User: The target is a DUF5318 domain-containing protein from Corynebacterium: MQYQNEISHQLARRQTLRQFRAGLVQKDTICDAEFILVTASKYHGHLADYPCPICGSEDLRVVLWVYGDEIGRAAGSARSEEEIEQLVKNGRQATVHTVEVCPTCKWNHLLKAETATAS

The starting design is a nanobody: QVQLVESGGGLVQPGGSLRLSCAASGFSFFLYPMNWVRQPPGKGLEWVSDINQDGNKKTYVDSVEGRFTIIRDNDKKMVYLQMTSLKTEDTAVYYCAKDLFPGGSREFDHEGQGTQVTVSS

This is the structural model for those sequences.
């Protein structure tokens, strides 16, 4: 499996965090993760290597969310890399969003978007 | 709570241009396809356009294709509708709408208060 067309959202993440620390945005406007994202992160995600940038929780998780017309009913769901590899077999493509989410405070942010294809 | 706030409407002559904006909050915006719908005077709601989560697949109702462009910014939680070559039949209240499911269904669970677009000579 091969990723291409990466769009990084790290600069936007850093800017949002700067605004929060400066008091320019309220916690409730950035800590708005829905139950579906929090739940998916617990069952289909993994712990991040770093704490939640808002509340310091060590439970911050990273989860992969897939989209695309070529993957049928899997579109709009959380998937492992192994599952994504199976979805893109035989020349299919999927958009993969890498998302961080804090189950404690509900911080969430898109880290990057990529296109997954078969090797 | 889910909030969608539209702006950027106004009065414009035929052939003119406007850019509508929609600010979203209260949900994981990047998980959902987003839509514009409109309500012309005395008529029901008409679907206008949608955009997928990544912003790279866009569809339009035939009457606006080639004239309108939908855009999203997942970092700013914004949806836009860039309108050009406006016609009097484009006169309507325009609403930004959140799809009910991340997989997309064009079944909307939330929409904003709308922004009025009036195209008049």
């Amino acid at each position: 499996m091969q990723y291409q067309n990466e769009i990084s959202h790290q600069l936007a993440r850093r800017q949002t965090l700067r605004q929060f620390r400066a008091g320019l945005v309220q916690k409730d406007t950035i800590c708005d993760a829905e139950f579906i994202l929090v739940t998916a992160s617990k069952y289909h995600g993994h712990l991040a290597d770093y704490p939640c940038p808002i509340c310091g929780s060590e439970d911050l998780r990273v989860v992969l969310w897939v989209y695309g017309d070529e993957i049928g009913r899997a579109a709009g769901s959380a998937r492992s890399e192994e599952e994504i590899e199976q979805l893109v077999k035989n020349g299919r493509q999927a958009t993969v969003h890498t998302v961080e989410v804090c189950p404690t405070c509900k911080w969430n942010h898109l880290l990057k978007a990529e296109t997954a294809t078969a090797s | 709570q889910v909030q969608l706030v539209e702006s950027g409407g106004g009065l414009v002559q035929p052939g003119g241009s406007l850019r509508l904006s929609c600010a979203a909050s209260g949900f994981s915006f990047f998980l959902y396809p987003m839509n514009w719908v409109r309500q012309p005077p005395g008529k029901g709601l008409e679907w206008v356009s949608d955009i997928n989560q990544d912003g790279n697949k866009k569809t339009y109702v035939d009457s606006v294709e080639g004239r309108f462009t939908i855009i999203r910014d997942n970092d700013k939680k914004m949806v836009y509708l860039q309108m050009t070559s406006l016609k009097t039949e484009d006169t309507a209240v325009y609403y930004c709408a959140k799809d009910l499911f991340p997989g997309g269904s064009r079944e909307f669970d939330h929409e904003g208060q709308g922004t009025q677009v009036t195209v008049s000579s």

How does it sit on the target?

Advisor: Binder Phe30 rests against target Val99, Asn108 and His109, and binder Leu31 against target Trp65. Binder Ser28 and Tyr32 hydrogen-bond to target Glu34. The binder's Gln53 meets target Tyr67, its Asp54 target Thr95, and its Pro102 target Ile36 and Gly76. Binder Lys57 and Lys77 form salt bridges with target Asp69 and Asp32 respectively, while binder Asp75 hydrogen-bonds to target His9.

Numbering runs sequentially along each chain, not by an antibody scheme. All structures and binding effects here are computed, not measured.

User: What do the binder mutations G26E and K98S do together?

Advisor: The modelled interaction gets much weaker. Binder Gly26 only grazes target Asp32, and binder Lys98 has no lasting target contact, yet the mutant cannot be placed reliably. The contacts do not explain this, and neither mutation can be singled out.

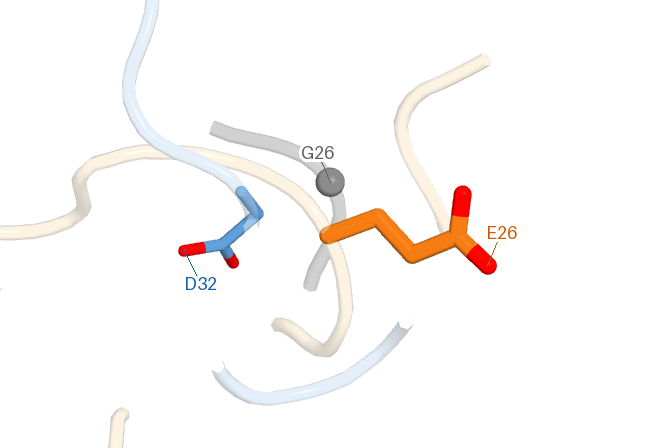
G26E overlaid on the earlier pose near target Asp32, with the old side chain gray, the new one orange and target residues blue. These views use one predicted model apiece and draw its polar contacts as dashes; the text follows the consensus of the predictions, so the two can differ.

User: What about S28T?

Advisor: Predicted strength stays about level. Binder Thr28 keeps serine's hydrogen bond to the backbone of target Glu34 and adds hydrogen bonding and packing with that residue, without a clear benefit. The starting sequence remains the working design.

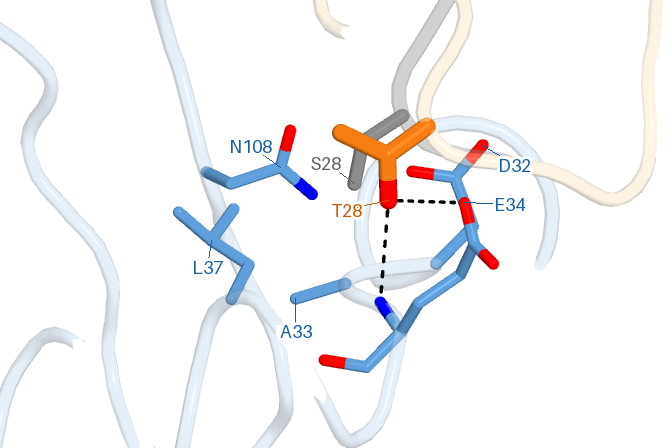
S28T beside target Asp32, Ala33, Glu34, Leu37 and Asn108.

User: And G26E with G103P?

Advisor: This pair weakens the modelled interaction. Binder Glu26 gains a backbone hydrogen bond to target Asp32, while binder Pro103 loses glycine's faint contact with target Ala75 and Gly76. Repulsion between acids or a stiffened loop could be responsible.

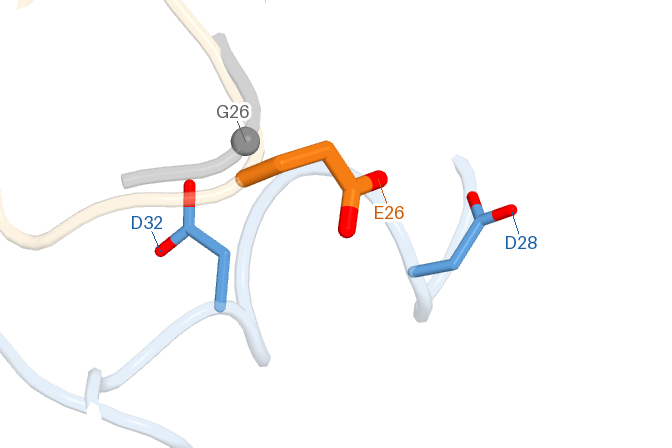
G26E beside target Asp28 and Asp32.

User: How does F30M fare?

Advisor: The modelled interaction becomes far weaker. Binder Phe30 packs against target Val99, Asn108 and His109, whereas the methionine mutant has no dependable pose. In this sequence, the rigid ring may help settle the loop.

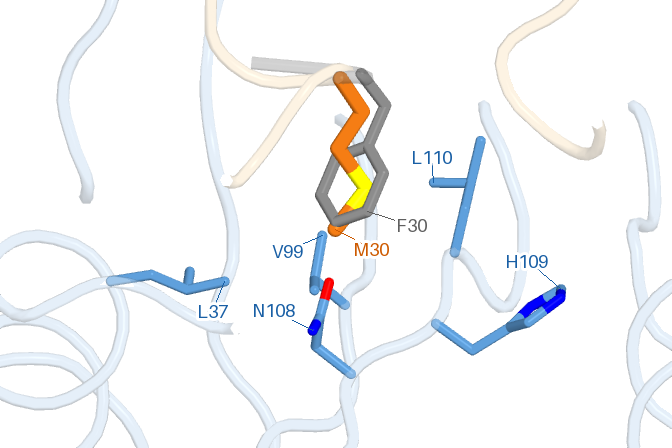
F30M among target Leu37, Val99, Asn108, His109 and Leu110.

User: What happens with F101H and E107S?

Advisor: The modelled interaction is essentially unchanged. Neither binder position holds a steady contact with the target before or after, which may explain the tolerance. Neither mutation is kept.

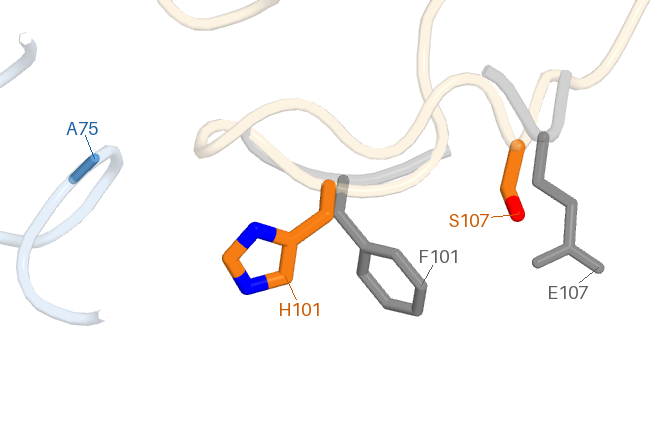
F101H and E107S near target Ala75.

User: And K58T?

Advisor: Predicted binding holds steady. Neither lysine nor threonine at binder position 58 engages the target consistently. A hydrogen bond appears between binder Asp54 and target His97, but the working design stays as it is.

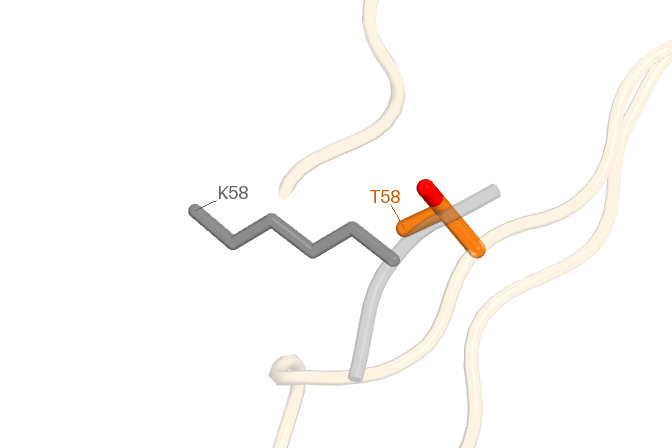
K58T, with no target residue close enough to draw.

User: What does D54A do?

Advisor: The modelled interaction gets stronger, and D54A enters the working design. Binder Ala54 packs against target Thr95, as aspartate does. A plausible reason for the gain is that a methyl group sits there without the cost of stripping water from a charge.

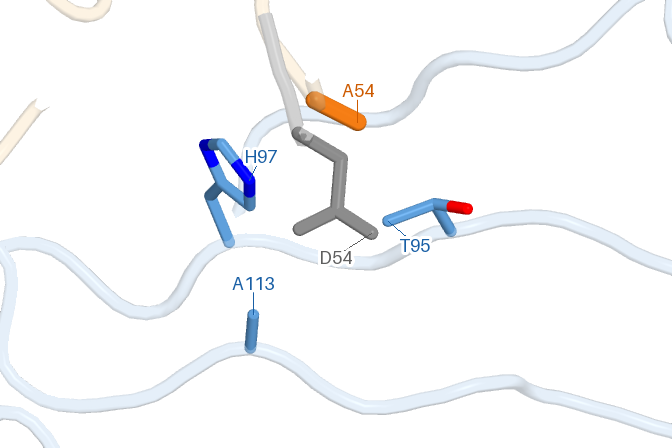
D54A near target Thr95, His97 and Ala113.

User: On that design, what about S28M?

Advisor: There is no real change in the modelled interaction, so serine stays. Binder Ser28 now hydrogen-bonds to target Asn108; methionine instead lies against target Ala33, Glu34, Leu37 and Asn108. Binder Lys77 loses its salt bridge to target Asp32, perhaps offsetting the added packing.

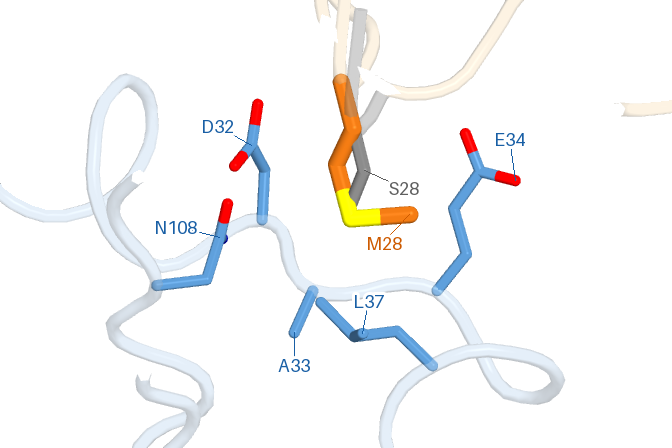
S28M beside target Asp32, Ala33, Glu34, Leu37 and Asn108.

User: And L31F?

Advisor: It makes the modelled interaction much weaker. Binder Leu31 nestles against target Leu37 and Trp65, but the mutant finds no convincing placement. Phenylalanine is also hydrophobic, so its larger, flatter shape may be the difficulty.

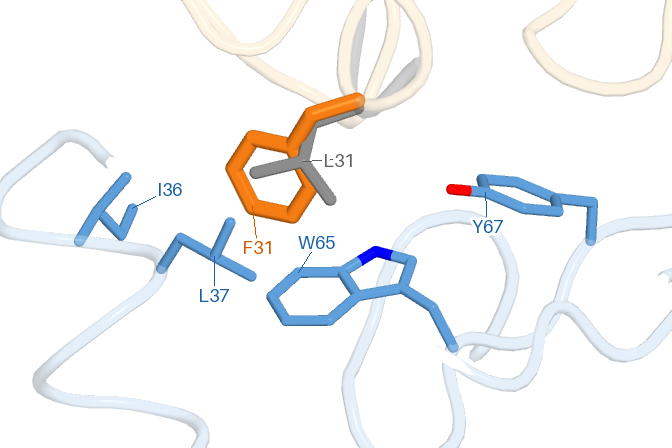
L31F among target Ile36, Leu37, Trp65 and Tyr67.

User: How about G26L?

Advisor: Predicted strength is much the same, and glycine is retained. Binder Gly26 brushes target Asp32, and leucine only skims target Asp28 and Asp32. This acidic edge seems to offer a hydrophobic side chain little.

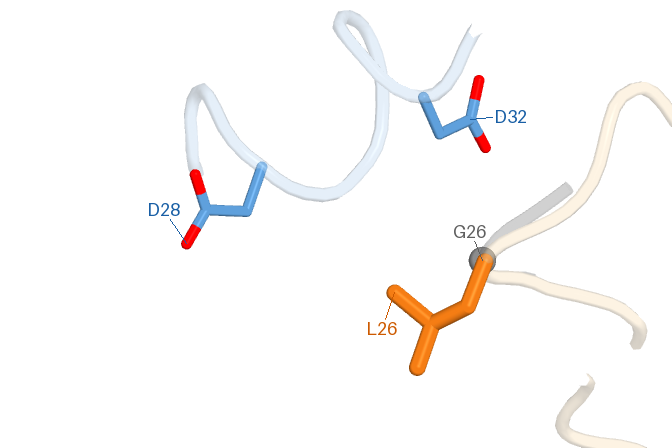
G26L near target Asp28 and Asp32.

User: What comes of F27Y with S28Y?

Advisor: The modelled interaction weakens sharply. In the working design, binder Phe27 leans on target Glu34 and binder Ser28 hydrogen-bonds to target Asn108; the mutant's pose is uncertain. A ring at position 28 may crowd the site, though either mutation could be at fault.

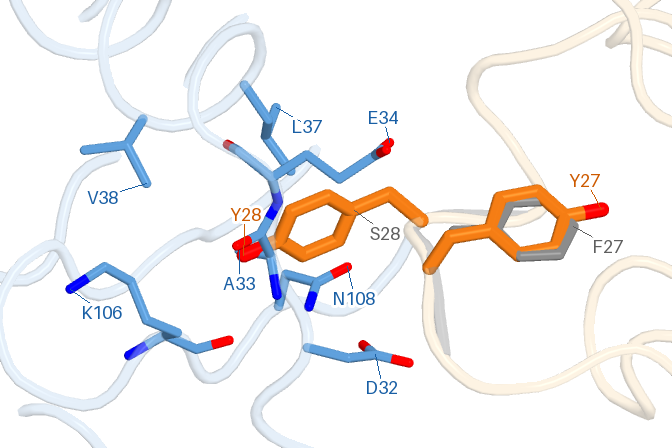
F27Y and S28Y overlaid on the earlier pose, near target Asp32, Ala33, Glu34, Leu37 and Asn108.

User: And L31N?

Advisor: The result is a far weaker modelled interaction, with no trustworthy pose. Binder Leu31 offers target Leu37 and Trp65 a nonpolar surface, which asparagine's polar amide probably cannot replace despite its similar size.

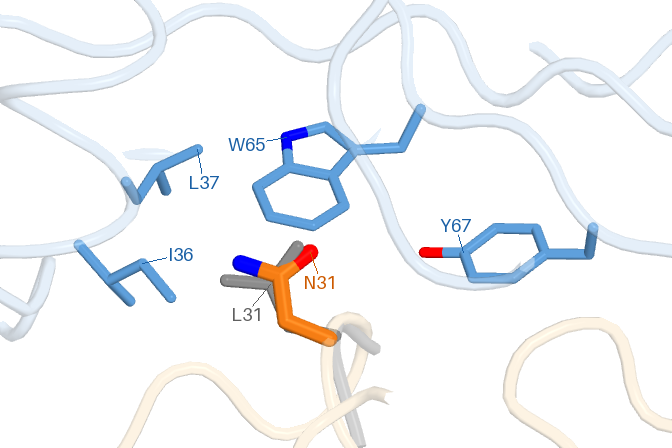
L31N overlaid on the earlier pose, among target Ile36, Leu37, Trp65 and Tyr67.

User: What does S28T do with D54A present?

Advisor: Here it strengthens the modelled interaction and joins the working design. Binder Thr28 trades serine's hydrogen bond with target Asn108 for bonds to the backbone of target Asp32 and Glu34. It also packs against that glutamate and bonds to it through its own backbone. Threonine's branch may help orient the hydroxyl, but the same mutation is neutral in the starting design, so the benefit appears to depend on context.

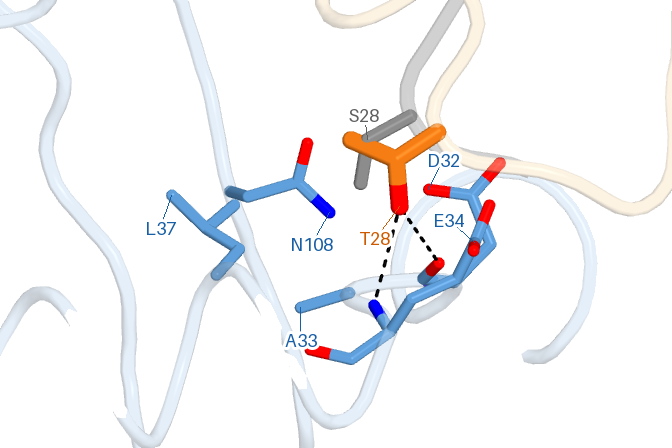
S28T with target Asp32, Ala33, Glu34, Leu37 and Asn108.

User: What about F30M together with G103S?

Advisor: The modelled interaction grows stronger, and both mutations are carried forward. Binder Phe30 by now contacts only target Val99, while methionine reaches target Val99, Asn108 and Leu110. Binder Ser103 gives up glycine's glancing contact with target Ala75 and Gly76.

A flexible side chain may suit the loop in this setting. However, F30M alone greatly weakens the starting design's predicted binding, and the difference could come from G103S, the mutations already kept, or both.

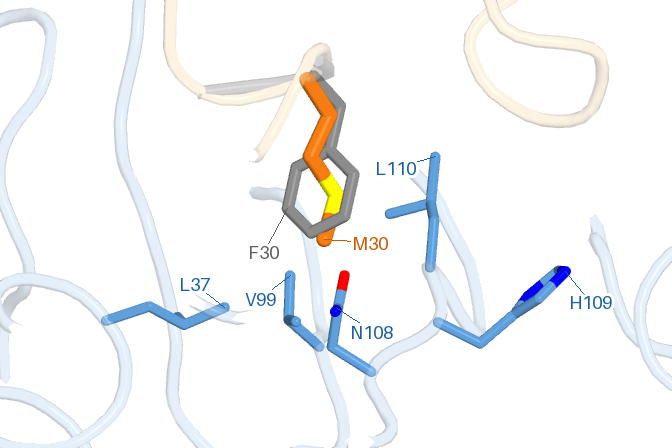
F30M with target Leu37, Val99, Asn108, His109 and Leu110.

User: And T28Y with L31M?

Advisor: This mutant's modelled interaction is much weaker, and its placement is unresolved. It removes the binder threonine that bonds to target Asp32 and Glu34, along with the binder leucine that meets target Trp65. Either loss could matter.

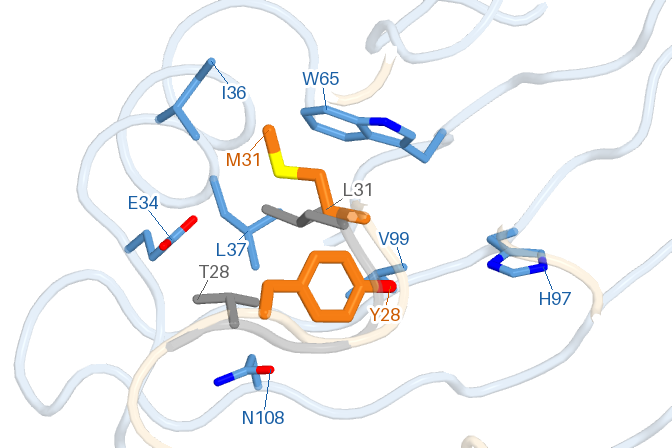
T28Y and L31M among target Glu34, Ile36, Leu37, Trp65, His97, Val99 and Asn108.

User: How does L31Y fare?

Advisor: The modelled interaction gets far weaker. Binder Leu31 sits against target Trp65, and with tyrosine no reliable pose emerges. As with phenylalanine, the ring is probably a poor fit for the space.

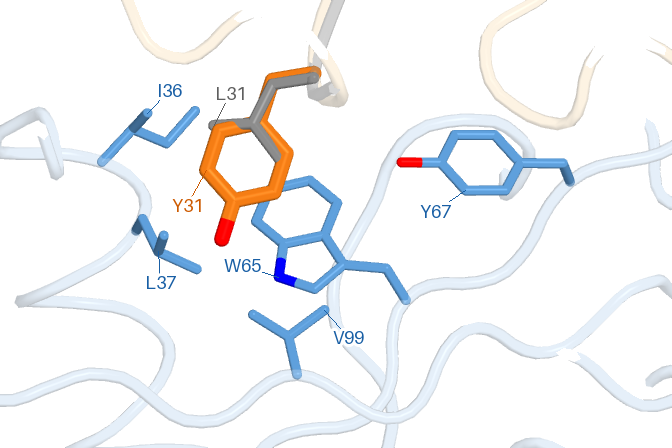
L31Y overlaid on the earlier pose, among target Ile36, Leu37, Trp65, Tyr67 and Val99.

User: Which design comes out best?

Advisor: The working design with S28T, F30M, D54A and G103S has a confidently predicted interface and a far stronger modelled interaction than the start.

Its sequence is: QVQLVESGGGLVQPGGSLRLSCAASGFTFMLYPMNWVRQPPGKGLEWVSDINQAGNKKTYVDSVEGRFTIIRDNDKKMVYLQMTSLKTEDTAVYYCAKDLFPSGSREFDHEGQGTQVTVSS

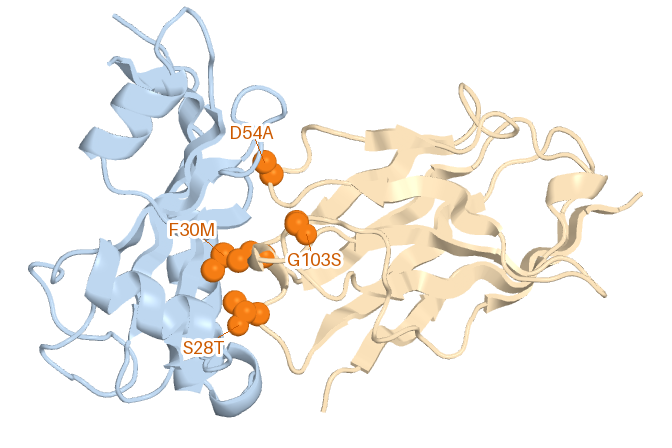
The final complex, with the target pale blue, the binder pale orange and side chains that differ from the start as orange spheres.

User: What does this target want from a binder?

Advisor: The predictions favor leucine at binder position 31 against target Trp65, and small, uncharged alanine at binder position 54 against target Thr95 and Tyr67. With that alanine present, they favor threonine at binder position 28, bonding to the target backbone at Asp32 and Glu34. Binder position 30 suits a hydrophobic side chain against target Val99, with methionine supported only alongside the other kept mutations.

Around these, binder Tyr32, Asn56 and Asp75 hydrogen-bond to target Glu34, Thr95 and His9 respectively, and binder Lys57 and Lys77 pair with target Asp69 and Asp32, though no mutant tests their importance.

The predictions argue against aromatic rings or a polar amide at binder position 31. They also disfavor every pair that puts tyrosine at binder position 28 or glutamate at 26, although the accompanying mutations may be responsible.